A minibinder against a bacterial DUF4143 domain-containing protein

The starting design was a 94-residue minibinder, largely helical, that laid a short strand alongside a strand of its target, a bacterial DUF4143 domain-containing protein.

Target sequence: MVDQVIRILGARNEECFFWSTHAGAELDLLVIRGDHRIGFEIKRTTSPAITPSMRISLSDLNLKSIDVIHAGDKTFQLSEKIRAVALPNLLTDLKKLPKF

Starting design: SLKKLAKKIARELQKWQQEFYKEKGYGLSGEAVLKVLAKGNPYGFIIPPNLGEKAGKVLEANKNFVRKVLKAKSLKEMEKALEETKEKVKEILN

Predicted structure:
């Protein structure tokens, strides 16, 4: 799953990270390219919702956005910076990272 | 205060780990990652993906470090925890 996201983005291995805090907040995939910092979470639910980890990672990492990849069939905004991305729509809804 | 000292010592570990990853060829320039860490949680850790199963061991070492630093009653105890954690991370990634 994470590998599929990396491939679609065209991200390099050295641009991809895992993030965690001592208190248990986690981010499955952090992509850093230049000034762009984008987070990805993978959830098995069909009803994705904003979690404390998402709020903490947005703030602590100063993320541009988080895509929550979910098992439902619709892609939609959960908030200004958090988008739910349907797994069947990954190829159409995920955009390649900007080229350098 | 002890809380401020703990945060400073945690920032030292963050800086050291990113420099160590860079020295060993585990990722991006440490500068880019350190800029992200500097504005964030001093007890947050960014882990390169190419550590494989060692990533979990490093994360556990980091959690133990934070627990010790938050329980420490002196700067000396915090510095001991810092050095012990550096040695543990070196052992894991050796």
């Amino acid at each position: 799953m994470v590998d599929q996201v990396i491939r679609i983005l065209g991200a390099r291995n050295e641009e991809c990270f895992f993030w965690s805090t001592h208190a248990g907040a986690e981010l499955d995939l952090l992509v850093i390219r230049g000034d762009h910092r984008i987070g990805f979470e993978i959830k098995r639910t069909t009803s994705p919702a904003i979690t404390p980890s998402m709020r903490i990672s947005l703030s602590d990492l100063n993320l541009k956005s988080i895509d929550v990849i979910h098992a439902g069939d619709k892609t939609f905004q959960l908030s200004e910076k958090i988008r739910a991305v349907a797994l069947p729509n990954l190829l159409t809804d995920l955009k390649k990272l900007p080229k350098f | 205060s002890l809380k401020k000292l703990a945060k400073k010592i945690a920032r030292e570990l963050q800086k050291w780990q990113q420099e160590f990853y860079k020295e060993k060829g585990y990722g991006l320039s440490g500068e880019a990652v350190l800029k992200v860490l500097a504005k964030g949680n001093p007890y947050g850790f960014i882990i390169p993906p190419n550590l494989g199963e060692k990533a979990g061991k490093v994360l556990e070492a980091n959690k133990n470090f934070v627990r010790k630093v938050l329980k420490a009653k002196s700067l000396k105890e915090m510095e001991k925890a810092l050095e012990e954690t550096k040695e543990k991370v070196k052992e894991i990634l050796n």

Binder Y43, F45 and I47 made backbone hydrogen bonds with target H22, S20 and F18, respectively. Binder L28, V33 and I46 gathered around target F17, while L59 and V66, on the third helix, rested on target F18 and H22. Binder N41 hydrogen-bonded to target D60. All structures and outcomes here were computed, and none was confirmed by experiment.

With G44→F, predicted affinity for the target fell. The binder's glycine had only grazed target W19, S20 and T21, and the variant could not be placed reliably. A phenyl ring may have been hard to accommodate so close to the paired strands.

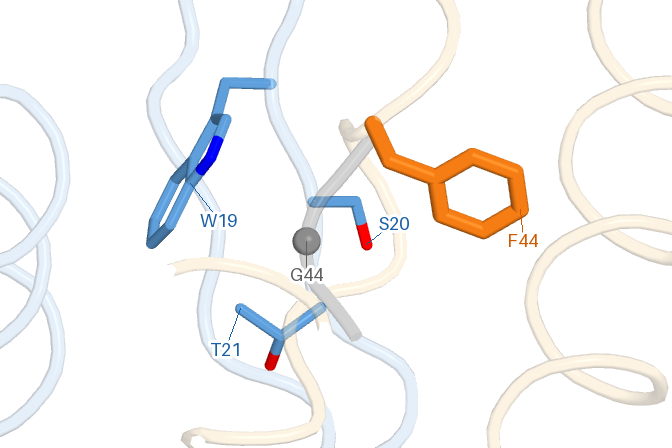
G44→F laid onto the earlier pose by target W19, S20 and T21, with the old side chain gray, the new one orange and target residues blue. The close-ups each come from a single predicted structure, whose polar contacts are dashed; a bond that most other predictions lack is treated as absent in the text.

The G44→P variant was predicted to be a much worse binder than the baseline. It too lacked a dependable pose. Proline restricts the backbone and has no amide hydrogen, which probably suited this strand position poorly.

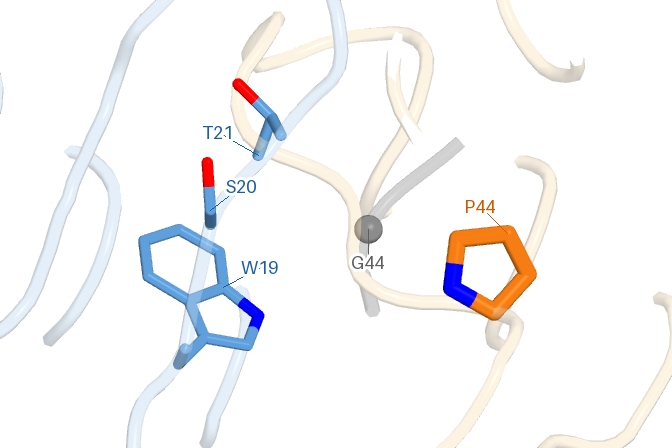
G44→P laid onto the earlier pose, with target W19, S20 and T21.

The modelled interaction of the I46→V variant kept about the strength of the baseline. Isoleucine had packed against target F17, W19 and L30, whereas valine, one carbon smaller, held only F17. The outer contacts seemed dispensable here, but the substitution offered no gain and was not kept.

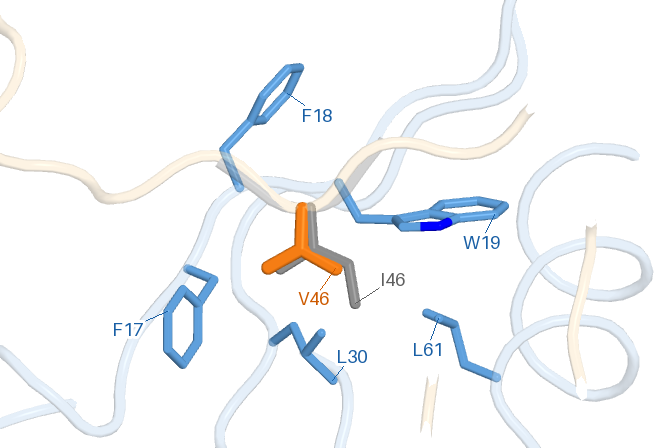
I46→V with target F17, F18, W19, L30 and L61.

Under G40→A and F45→R, the predicted interface became weaker. Binder G40 had brushed target D60 and F45 had paired with target S20, but the variant's placement was uncertain. Either a stiffer loop or a charge in the strand could have been responsible.

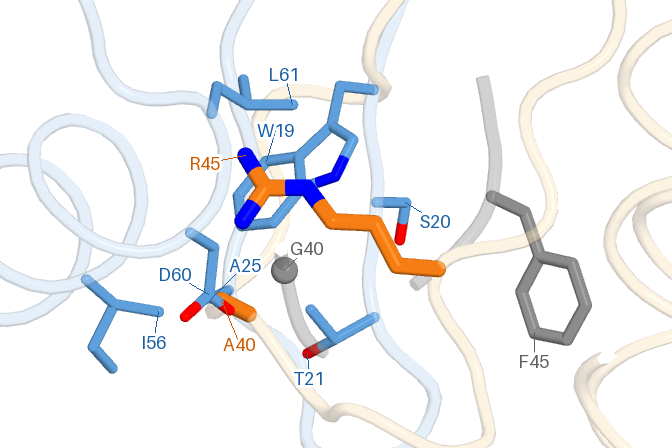
G40→A and F45→R laid onto the earlier pose, with target residues including S20, D60 and L61.

With L28→K, expected affinity rose greatly, and this variant became the baseline. Leucine had packed on target F17. Lysine gave that up and lay in light contact with target E14, while binder L59 gained packing on target S20. A positive charge plausibly suited the acidic surroundings of target E14 and E15, although no salt bridge appeared.

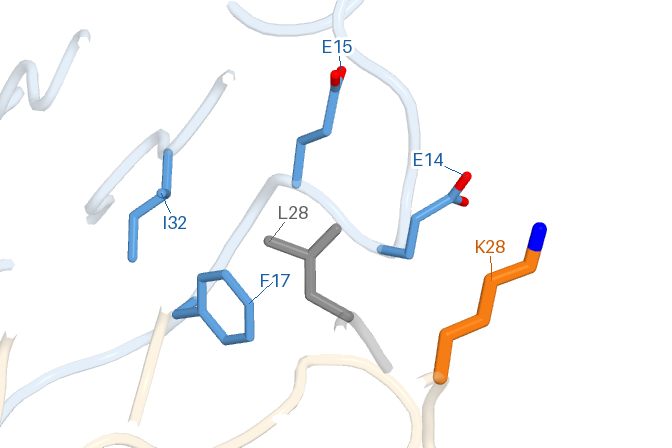
L28→K with target E14, E15, F17 and I32.

The variant with F45→I and I47→M was modelled as a far poorer binder than the new baseline. Both positions kept their backbone bonds, and I45 added packing on target S20. However, binder N41 lost target D60, and Y43 lost its backbone bond to target H22. The pair may have shifted the neighboring loop.

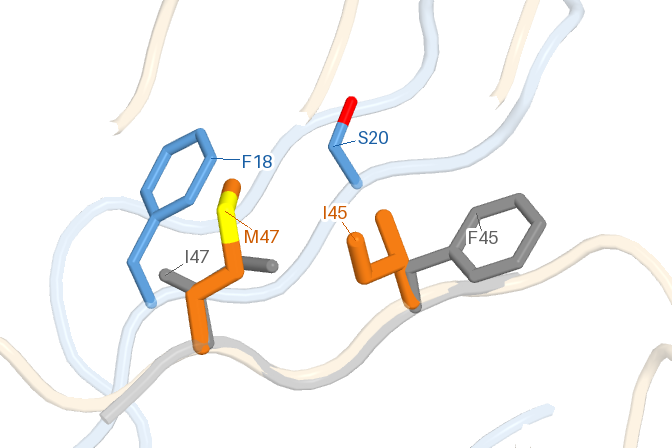
F45→I and I47→M with target F18 and S20.

With N41→G and N94→Q, the computed interaction lost a great deal of strength. Glycine gave up the asparagine's hydrogen bond and packing with target D60, though binder G40 gained a backbone bond to that residue. Position 94 had no lasting target contact in either form. The loop change was the likelier cause, but it was not tested alone.

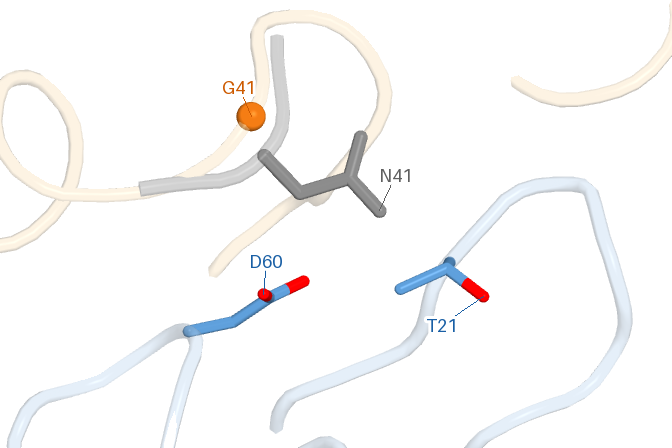
N41→G with target T21 and D60.

Under I46→V and L59→F, the modelled interface became much weaker. Valine again kept only target F17, and phenylalanine touched target S20 but lost the leucine's packing on F18. Since I46→V alone had been neutral on the earlier baseline, I suspected a poor fit of the rigid ring, or the cost of loosening both sites together.

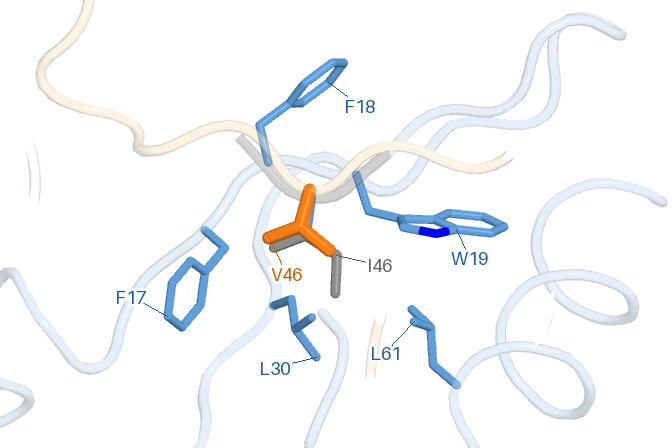
I46→V with target F17, F18, W19, L30 and L61.

After V66→T and L70→Q, predicted affinity dropped sharply. Threonine still packed on target H22, and glutamine skimmed it as leucine had, so the contacts did not explain the loss. Both substitutions made this face of the binder's helix more polar, perhaps giving the histidine ring a poorer seat.

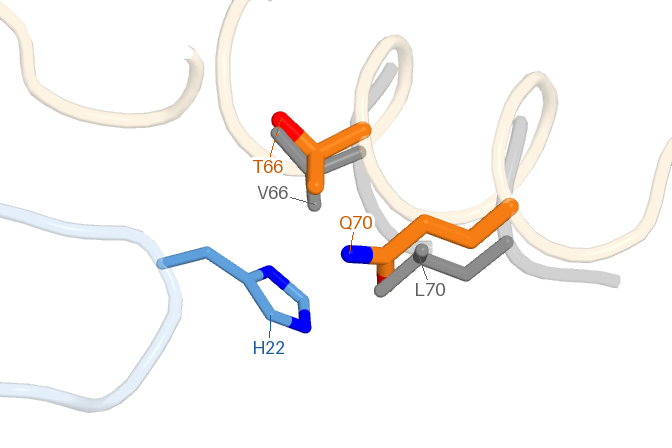
V66→T and L70→Q with target H22.

The Y43→N variant was expected to bind much less well than the baseline. Tyrosine had both packed on target H22 and bonded to its backbone, and with asparagine no trustworthy pose emerged. The small amide probably could not replace the broad aromatic surface.

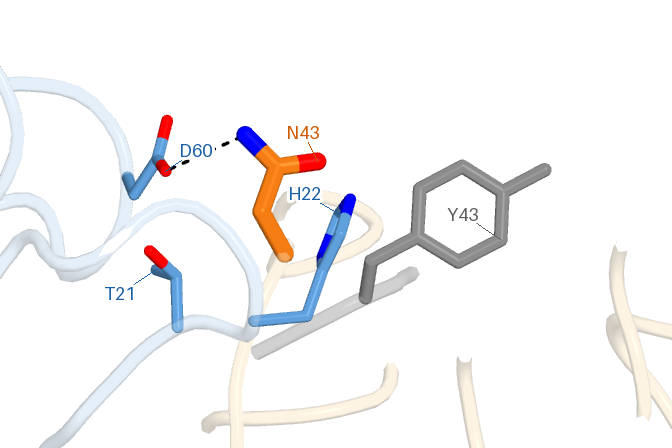
Y43→N with target T21, H22 and D60.

The predicted interaction of the variant with I47→E and L70→A lost much of its strength. Binder I47 had paired with and packed on target F18, L70 had lightly touched target H22, and the variant had no well-defined placement. A carboxylate against a phenyl ring seemed unfavorable, though the shortened helix side chain may also have contributed.

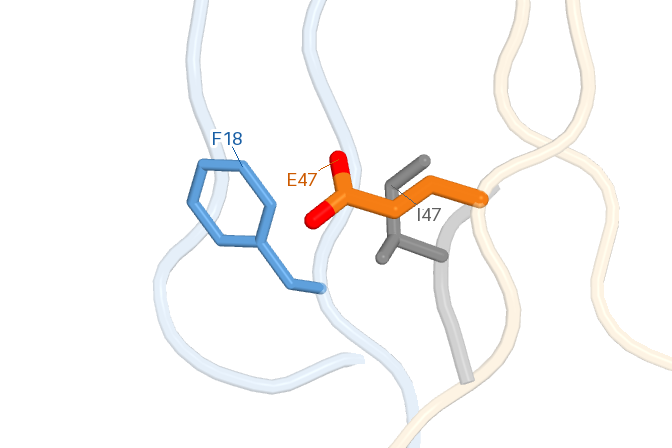
I47→E laid onto the earlier pose, with target F18.

Under K63→E and V66→S, the computed interface became far weaker. Binder K63 had skirted target S20, T21 and H22, and V66 had packed on H22. With the variant's pose unresolved, I could not separate the charge reversal from the loss of nonpolar bulk.

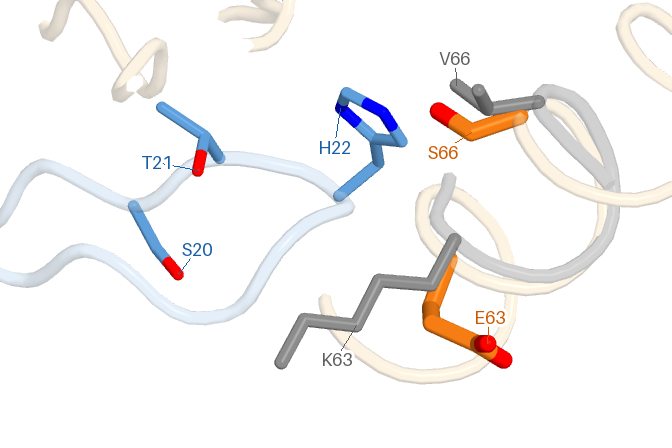
K63→E and V66→S laid onto the earlier pose, with target S20, T21 and H22.

With I47→L and P49→L, predicted affinity increased greatly, and both were carried into a new baseline. L47 kept the backbone bond to target F18 but no longer packed on it. Where proline had only rested on target C16, L49 also bonded to its backbone and packed on target F17. Replacing proline frees an amide hydrogen, which plausibly extended the strand pairing, although neither substitution was tested alone.

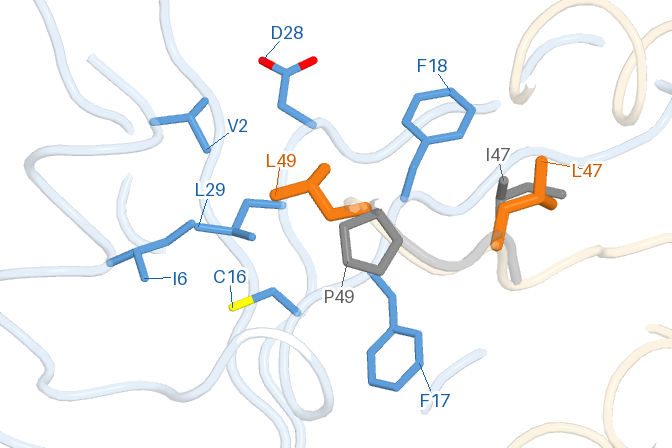
I47→L and P49→L with target residues including C16, F17 and F18.

The F45→L variant was predicted to bind less well than this baseline. The backbone bond to target S20 survived, and binder L47 gained packing on target F18. However, Y43 lost its backbone bond to target H22, and L59 came off target S20. The aromatic ring may have helped position these neighbors.

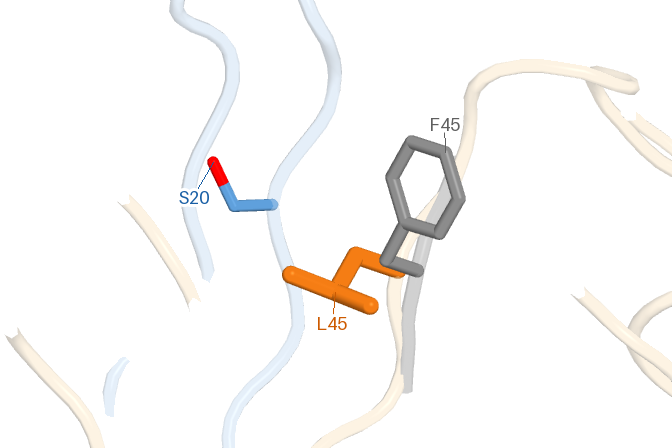
F45→L with target S20.

With G27→H and G44→W, the modelled interaction lost strength. Both glycines had made only glancing contacts. Histidine now packed on target E14, tryptophan on target W19, T21, D60 and L61, and binder F45 on target S20, T21 and H22. Meanwhile, binder V36 and I46 both lost target L61. The indole may have displaced better packing, though the histidine's share was unknown.

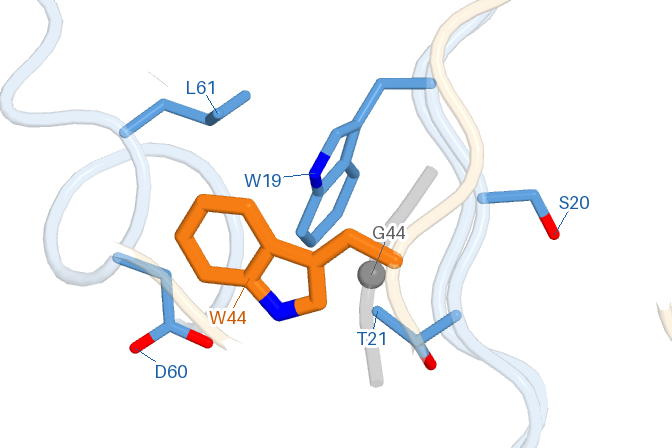
G44→W with target W19, S20, T21, D60 and L61.

Under N41→G and F45→I, the predicted interface became neither stronger nor weaker, and the baseline stood. Glycine lost target D60, while isoleucine kept the backbone bond to target S20. Binder Y43 let go of target H22 and I46 of target L61, but K63 and L70 now packed on H22, perhaps compensating. Both substitutions had appeared in much weaker variants, so their effects seemed to depend on context.

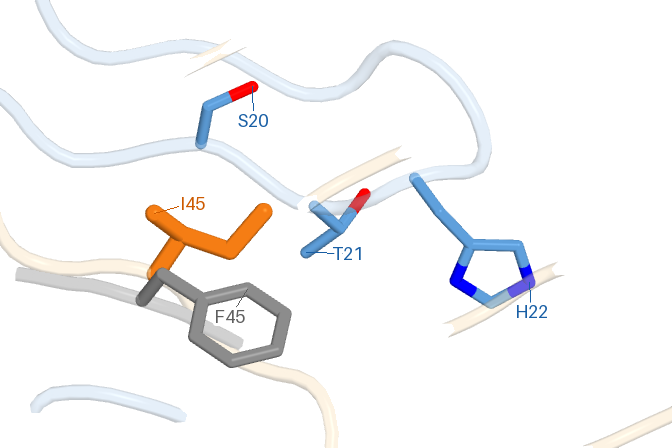
F45→I with target S20, T21 and H22.

With L49→M, expected affinity stayed about the same, and leucine was retained. Methionine kept the backbone bond to target C16 and the packing on C16 and F17, and also reached target F18 and L29. The extra reach brought no evident benefit.

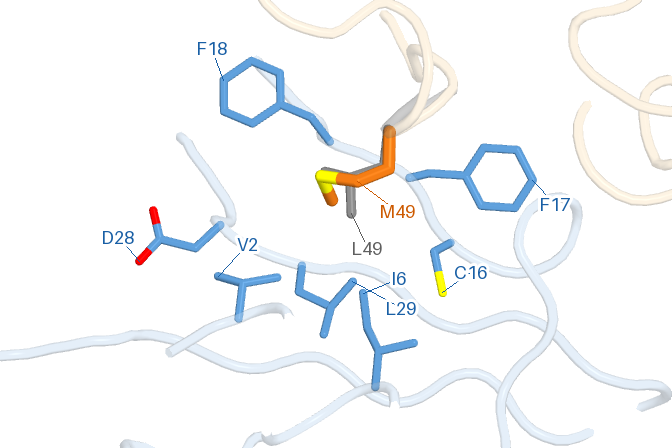
L49→M with target residues including C16, F17, F18 and L29.

The variant with S29→D and L49→A was modelled as a worse binder than the baseline. Alanine still bonded to target C16 and packed on C16, F17 and F18. Aspartate lost the serine's hydrogen bond to the backbone of target E14 and brought a negative charge near an acidic patch. That seemed the likelier cause, though alanine's smaller size could also have mattered.

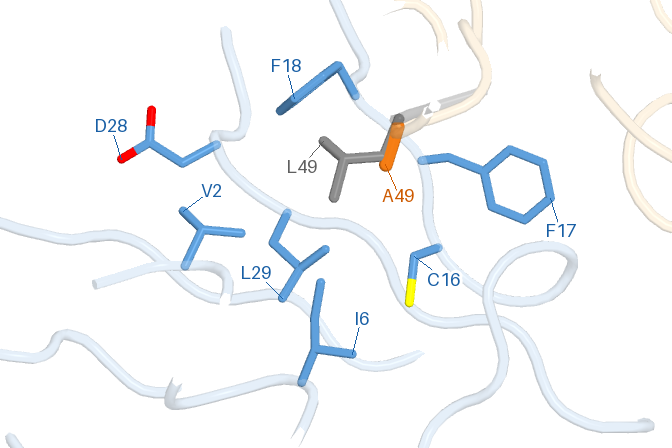
L49→A with target residues including C16, F17 and F18.

The computed interaction of the Y43→E variant lost strength heavily against the baseline. Glutamate kept the backbone bond to target H22 but not the packing on it. As with asparagine, a polar side chain appeared to be a poor replacement for the ring.

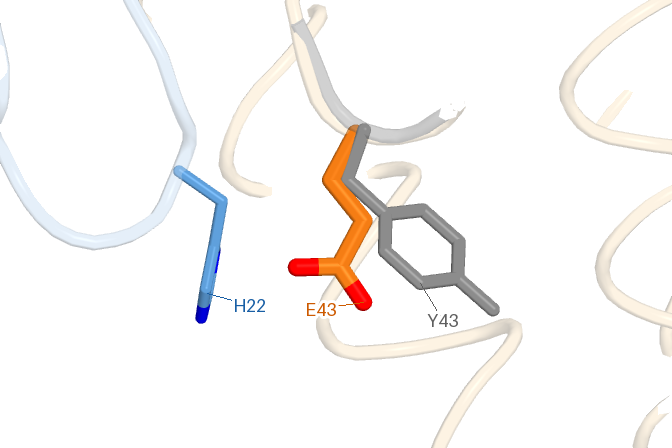
Y43→E with target H22.

The best design overall carried L28→K, I47→L and P49→L. It was predicted to bind far better than the start, with a confidently modelled interface.

Final design: SLKKLAKKIARELQKWQQEFYKEKGYGKSGEAVLKVLAKGNPYGFILPLNLGEKAGKVLEANKNFVRKVLKAKSLKEMEKALEETKEKVKEILN

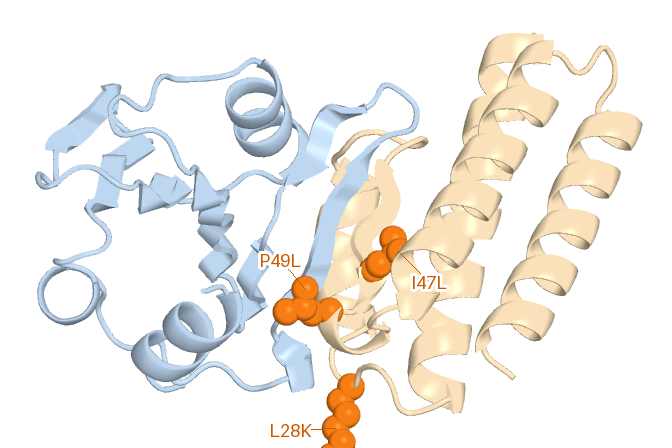
The final complex, with the target pale blue, the binder pale orange and the side chains that differ from the start as orange spheres.

The predictions favored a binder that paired its backbone with target H22, S20, F18 and C16 through positions 43, 45, 47 and 49. Along that stretch they favored aromatic residues at 43 and 45, glycine at 44, a branched aliphatic side chain at 46, leucine at 47, and leucine or methionine in place of proline at 49. Near target E14, lysine was preferred at binder position 28, and the best design kept serine at 29. It also retained nonpolar support from V33 on target F17, V36 on R37 and L61, L59 on F18 and S20, and V66 on H22. The bond from binder N41 to target D60 was dispensable in one setting.

The predictions disfavored bulk or proline at 44 and asparagine or glutamate at 43. On the less certain evidence of paired substitutions, they also argued against charges at 45 and 47, acids at 29 and 63, phenylalanine at 59, and polar residues at 66 and 70. Additional contacts alone did not reliably improve predicted binding.